# Mutating a minibinder against Colletotrichum peroxide stress-activated histidine kinase mak3

Target sequence: MTRIKPAPVKILVANDNRVNRMLLAKYLKQLGHDYEFVTNGKEAFEAYQNNPETYQWILMKTSMPVIGGMESTRLIREFEHERNLEQCGIIWLVASMLSVRQDLVREYAVTAIMQWPVKMNNFARMLKEAGVPTALPEPALS

Starting binder sequence: MKTEEEVERELQAVKDSGLPEEEINRRVAEILEAEWRARGGGRKRFIAMMEEDGDINILMIPIQ

All structures and effects came from comparing computer predictions of the interface, and none was measured.

## Step 1: L to F at position 59, I to V at position 63

In the binder's second strand, L59 lay against the target's M114 and M126, while loop residue I63 had no stable contact. Our model estimated that these mutations left binding about the same, so the starting design remained the template, the best design so far. F59 also reached target A112, I113, E129 and A130, but touching more residues brought no evident benefit. V63 stayed unengaged.

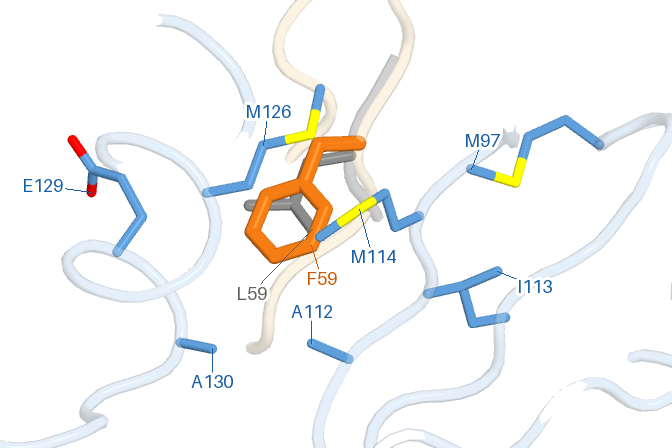
L to F at binder position 59 near target M114 and M126, with the old side chain gray, the new one orange and target residues blue. Here and below, any dashes link polar atoms that lie close in one sampled model; the text follows the consensus of the predictions, so the two can differ.

## Step 2: G to V at position 40, L to W at position 59

The binder's loop residue G40 only grazed target Q102, and L59 sat against the two methionines. Under these mutations, predicted affinity moved downward. V40 met Q102 and W59 hydrogen-bonded to target E129, but binder I47 lost E129 and G41 lost its backbone bond to Q102. Tryptophan may have crowded its neighbors, or the loop may have needed glycine's flexibility.

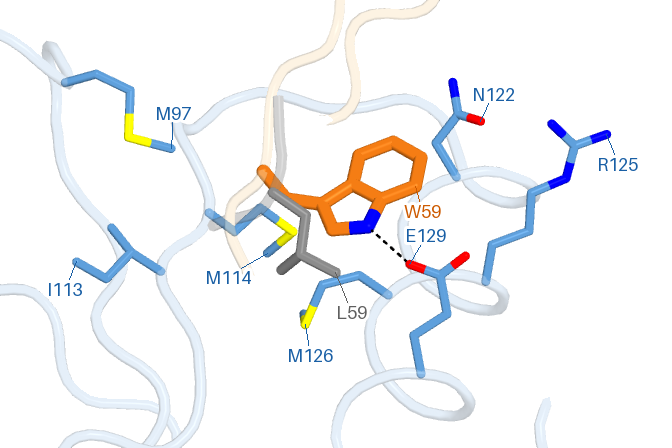
L to W at binder position 59, with target M114, M126 and E129.

## Step 3: P to T at position 62

P62, in the binder's second strand, rested on target V105. Relative to the template, predicted binding improved, and this became the new template. T62 gave up V105 but hydrogen-bonded to the backbone of target V110 and paired backbone to backbone with T111. Proline lacks an amide hydrogen, so replacing it plausibly extended the strand pairing. Binder K44 also no longer sat near the like-charged target R106.

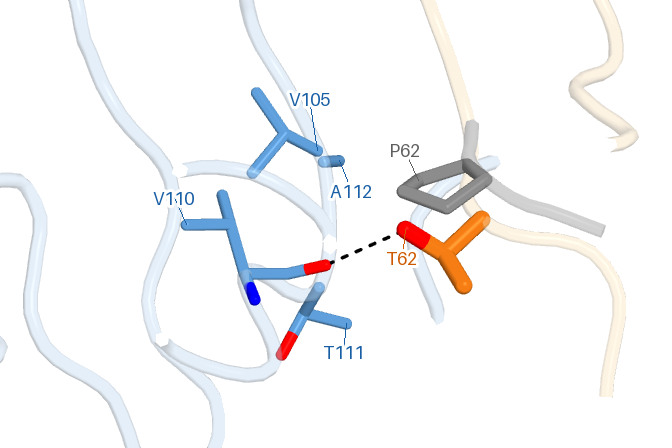
P to T at binder position 62, with target V105, V110 and T111.

## Step 4: M to E at position 49, D to N at position 53

M49, in the binder's first strand, covered target N122, R125 and M126 and bonded to N122 through its backbone. Loop residue D53 formed a salt bridge with target K119. The model estimated that the pair diminished binding. Both replacements barely reached the target, so losing nonpolar contact, the salt bridge or both probably explained the drop.

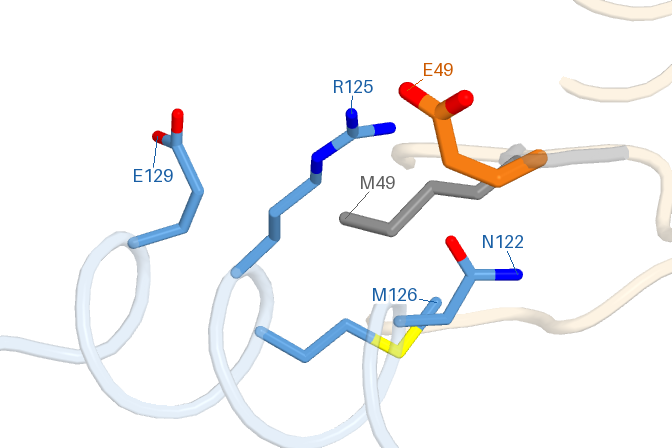
M to E at binder position 49, with target N122, R125 and M126.

## Step 5: L to V at position 59

Binder L59 spanned target M114 and M126. With valine there, predicted affinity fell. V59 kept only M126, suggesting that the shorter side chain could not bridge the target's strand and helix.

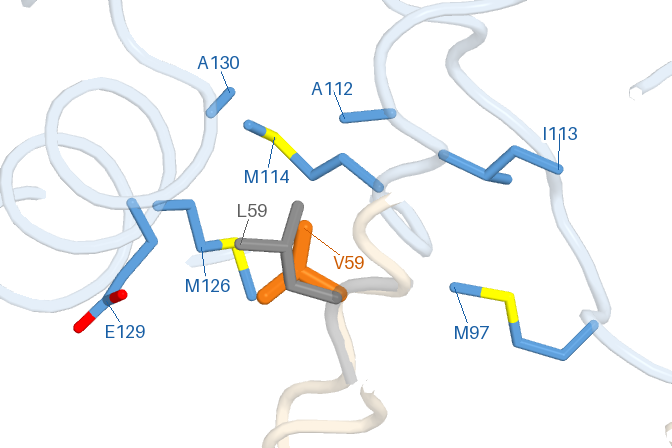
L to V at binder position 59, with target M114 and M126.

## Step 6: E to Y at position 35

E35, on the binder's second helix, hardly reached target L98. Predicted binding improved over the template, and the mutation was carried forward. Y35 leaned on L98 and hydrogen-bonded to its backbone, while binder W36 gained contact with target I113. An aromatic ring likely covered the leucine better than a charged carboxylate could.

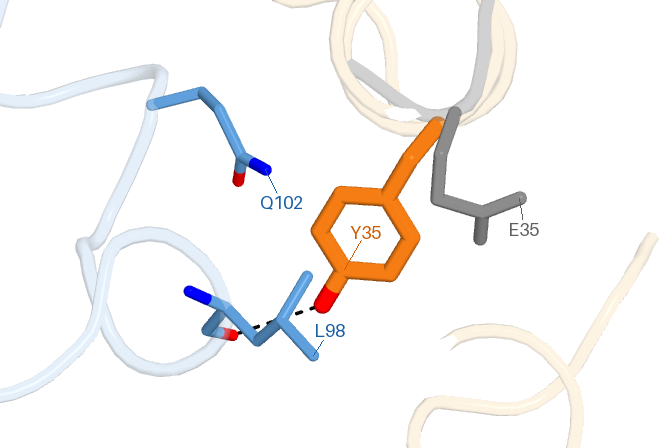
E to Y at binder position 35, with target L98 and Q102.

## Step 7: Y to K at position 35, E to W at position 51

Binder Y35 held target L98, and E51, in the first strand, touched target K119 and hydrogen-bonded to its backbone and to N122. Our model estimated that these mutations sharply diminished binding. K35 and W51 still touched L98 and K119, respectively, but the hydrogen bonds at both positions vanished, as did the one from binder M49 to N122. Losing the ring at 35 or replacing an acid with bulk beside a lysine could each have contributed.

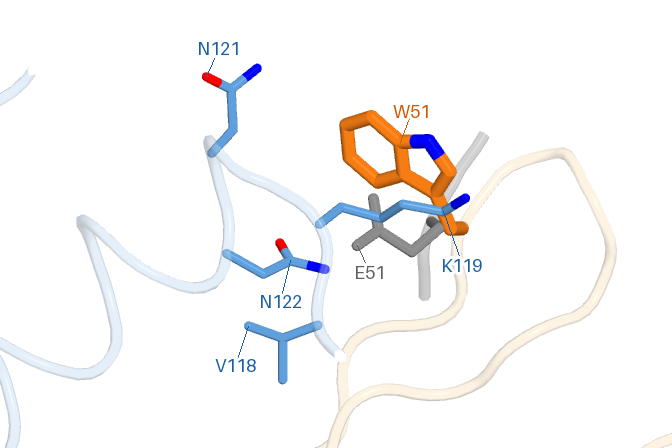
E to W at binder position 51, with target K119 and N122.

## Step 8: L to R at position 59

Binder L59 made purely nonpolar contacts with target M114 and M126. Under this mutation, predicted affinity dropped steeply. R59 kept both, and added a salt bridge to target E129 and a hydrogen bond to N122. However, binder M49 and N57 lost their bonds to N122, and M49 lost M126. Burying a charge and disturbing those neighbors probably cost more than the salt bridge returned.

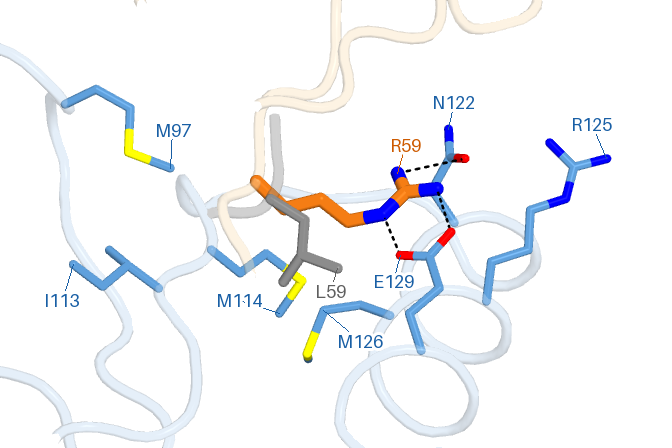
L to R at binder position 59, with target M114, N122, M126 and E129.

## Step 9: R to L at position 39

R39, on the binder's second helix, lay against target Q102. Predicted binding was essentially unchanged, and the template stayed. L39 kept that contact, and the backbones of L39 and G41 bonded to Q102, while Y35 lost its bond to target L98 and W36 lost I113. The gains and losses may have canceled.

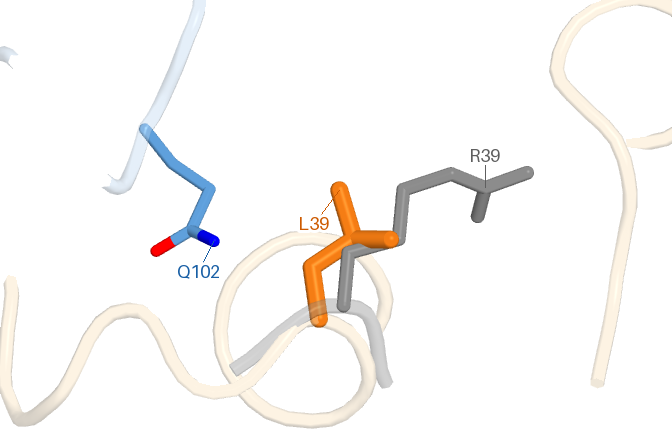
R to L at binder position 39, with target Q102.

## Step 10: R to H at position 39, M to L at position 60

Binder R39 touched target Q102, while M60, in the second strand, contacted target M97 and I113 and paired with the I113 backbone. The model estimated weaker binding for the pair. L60 preserved those interactions, but H39 only brushed Q102. The Y35 bond and W36 contact disappeared as in step 9, where predicted binding had held, so the contacts did not settle which mutation hurt.

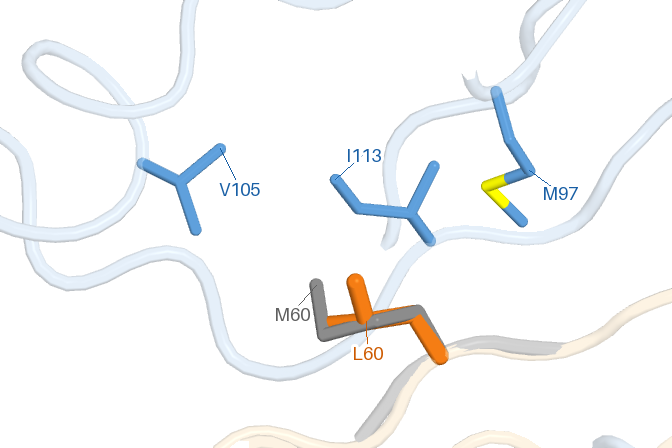
M to L at binder position 60, with target M97 and I113.

## Step 11: I to T at position 47, L to G at position 59

On neighboring binder strands, I47 rested against target E129 and L59 against M114 and M126. Under these mutations, predicted affinity fell a long way. Neither replacement made much contact, and binder M49 lost both M126 and its bond to N122. The changes likely hollowed out the nonpolar center, and glycine may also have loosened the strand.

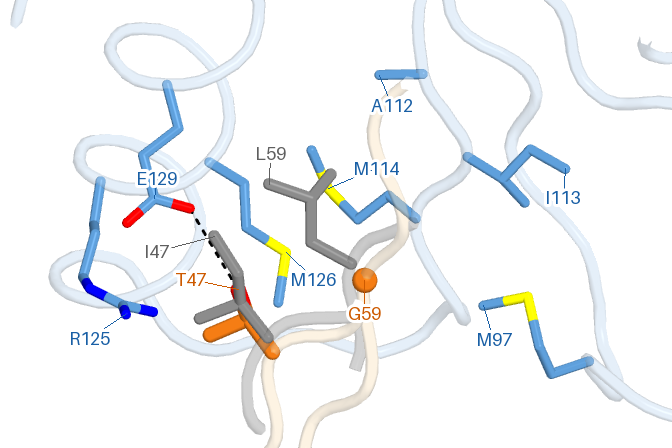
L to G at binder position 59 and I to T at position 47, with target M114, M126 and E129.

## Step 12: M to K at position 49

Binder M49 lay across target N122, R125 and M126. Relative to the template, predicted binding deteriorated. K49 still touched N122, but lost the backbone bond and M126 and placed a positive charge near R125. Repulsion may have contributed, but glutamate had also lost contact here in step 4, pointing to a need for a nonpolar side chain.

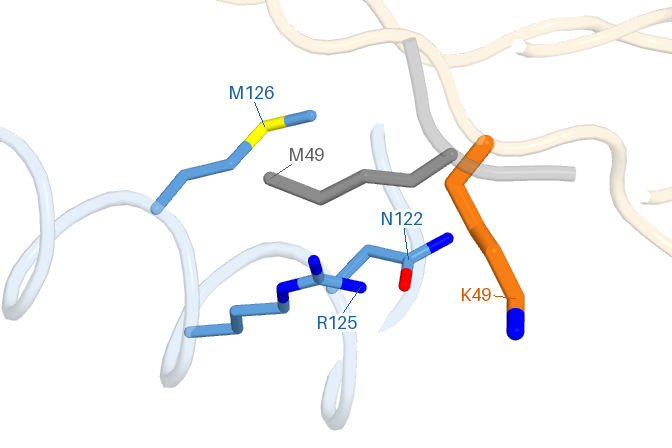
M to K at binder position 49, with target N122, R125 and M126.

## Step 13: E to D at position 8, L to A at position 59

E8, on the binder's first helix, touched target L98, and L59 bridged M114 and M126. Our model estimated that these mutations reduced binding. D8 kept its contact, whereas A59 lost M114, and binder M49 and E51 each lost a hydrogen bond. Given valine's result in step 5, alanine was the likelier cause.

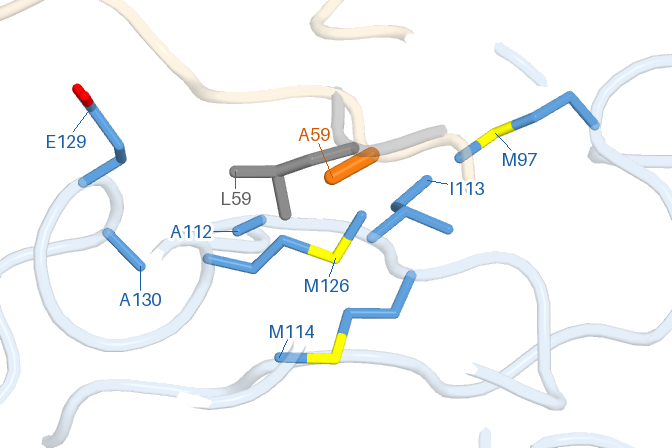
L to A at binder position 59, with target M114 and M126.

## Step 14: T to I at position 62

Binder T62 hydrogen-bonded to the backbones of target V110 and T111. With isoleucine, predicted affinity hardly moved, and threonine stayed. I62 kept the T111 pairing and traded the V110 bond for contact with target V105 and A112, suggesting that the hydroxyl was dispensable.

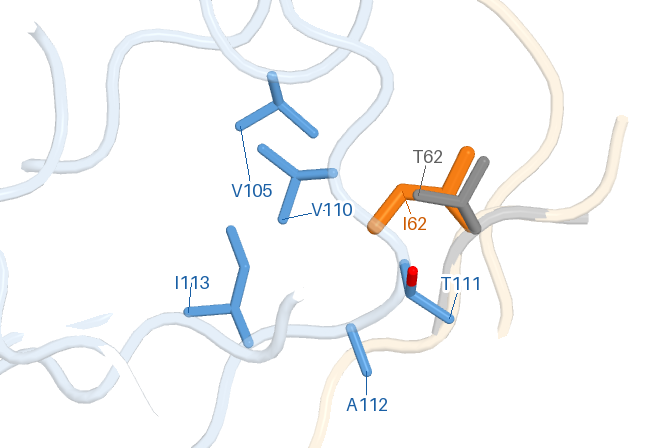
T to I at binder position 62, with target V105, V110, T111 and A112.

## Step 15: W to F at position 36, E to D at position 51

W36, on the binder's second helix, contacted target V100, Q102, V105 and I113, while E51 bonded to K119 and N122. Predicted binding improved, and both mutations entered the template. F36 kept Q102 and shifted to target M97 and L98. D51 touched K119 without the hydrogen bonds, binder E52 joined it there, and Y35 lost its bond to L98. The smaller ring may have fitted better, or the acids may have sat better around the lysine, but neither mutation was tested alone.

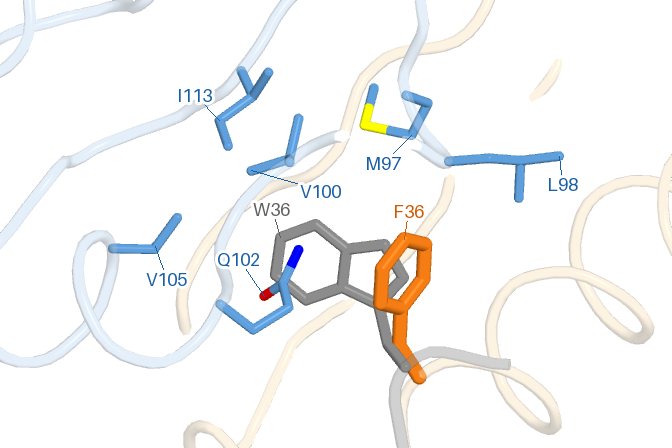
W to F at binder position 36, with target M97, L98, V100 and Q102.

## Step 16: K to P at position 44

K44, in the binder's first strand, touched target Q102. The model estimated no real change in binding, so the template stood. P44 kept the contact and binder F36 picked up target V100, implying that lysine's charge mattered little here.

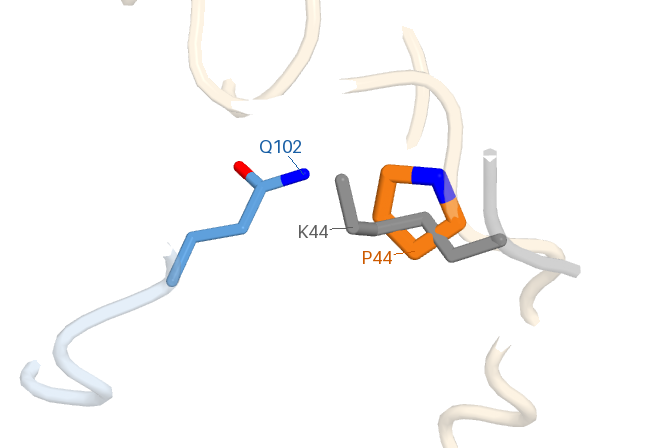
K to P at binder position 44, with target Q102.

## Step 17: N to L at position 25, Y to E at position 35

On the binder's second helix, N25 had no lasting target contact, and Y35 lay against target L98. Under these mutations, predicted affinity declined. Neither new residue engaged the target, and binder F46 lost M97 while M49 lost its bond to N122. Together with step 6, this suggested that the tyrosine ring mattered even without its hydrogen bond.

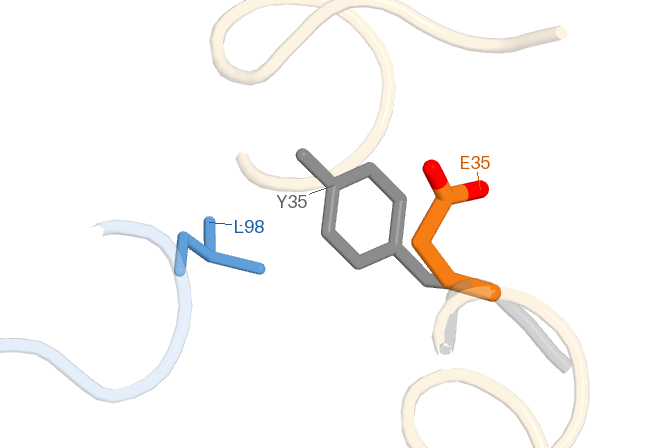
Y to E at binder position 35, with target L98.

## Step 18: T to P at position 62

Binder T62 bonded to the backbones of target V110 and T111. Relative to the template, predicted binding stayed about level, and threonine was retained. P62 lost those bonds and returned to target V105. The contacts did not explain the contrast with step 3, though the mutations adopted since may have made the extra pairing less important.

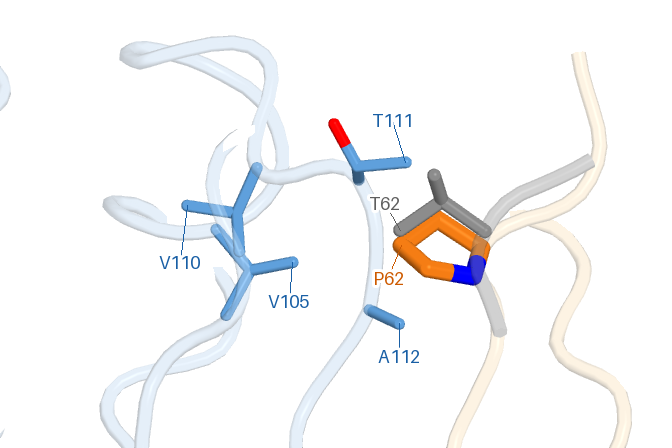
T to P at binder position 62, with target V105, V110 and T111.

## The final design and what the target wants

The best design came from step 15: MKTEEEVERELQAVKDSGLPEEEINRRVAEILEAYFRARGGGRKRFIAMMDEDGDINILMITIQ

It carried Y35, F36, D51 and T62, and was predicted to bind far better than the start, with a confidently modelled interface.

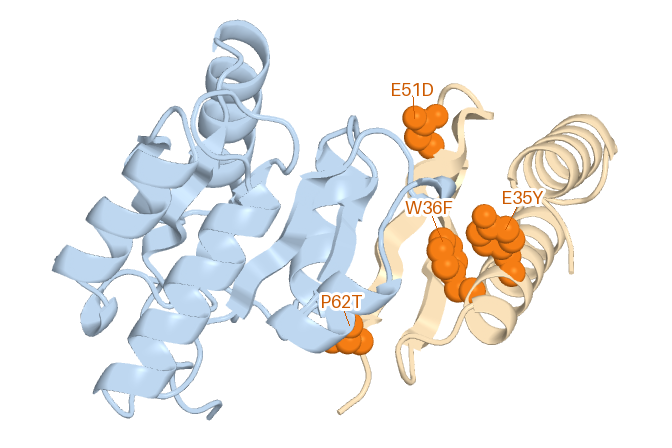
The final complex, with the target pale blue, the binder pale orange and the changed side chains as orange spheres.

The predictions favored a binder strand paired with the target's, joining binder I58 to target Q115 and M60 to I113. Extending that pairing at position 62 helped early, and threonine and isoleucine served about equally, but it later appeared optional.

Beside that strand, they favored nonpolar side chains at binder positions 59 and 49, covering target M114 and M126. Leucine suited 59 and phenylalanine appeared tolerated, while designs with smaller residues, tryptophan or arginine fared worse. Methionine at 49 beat both charged replacements.

Around target M97 and L98, the preferred design had aromatic rings at binder positions 35 and 36, and near K119 it had acids at 51 to 53, although F36 and D51 were only tested together. Positions 39 and 44 allowed some variation. The main things to avoid were shrinking the nonpolar center or putting charge into it, even for a new salt bridge.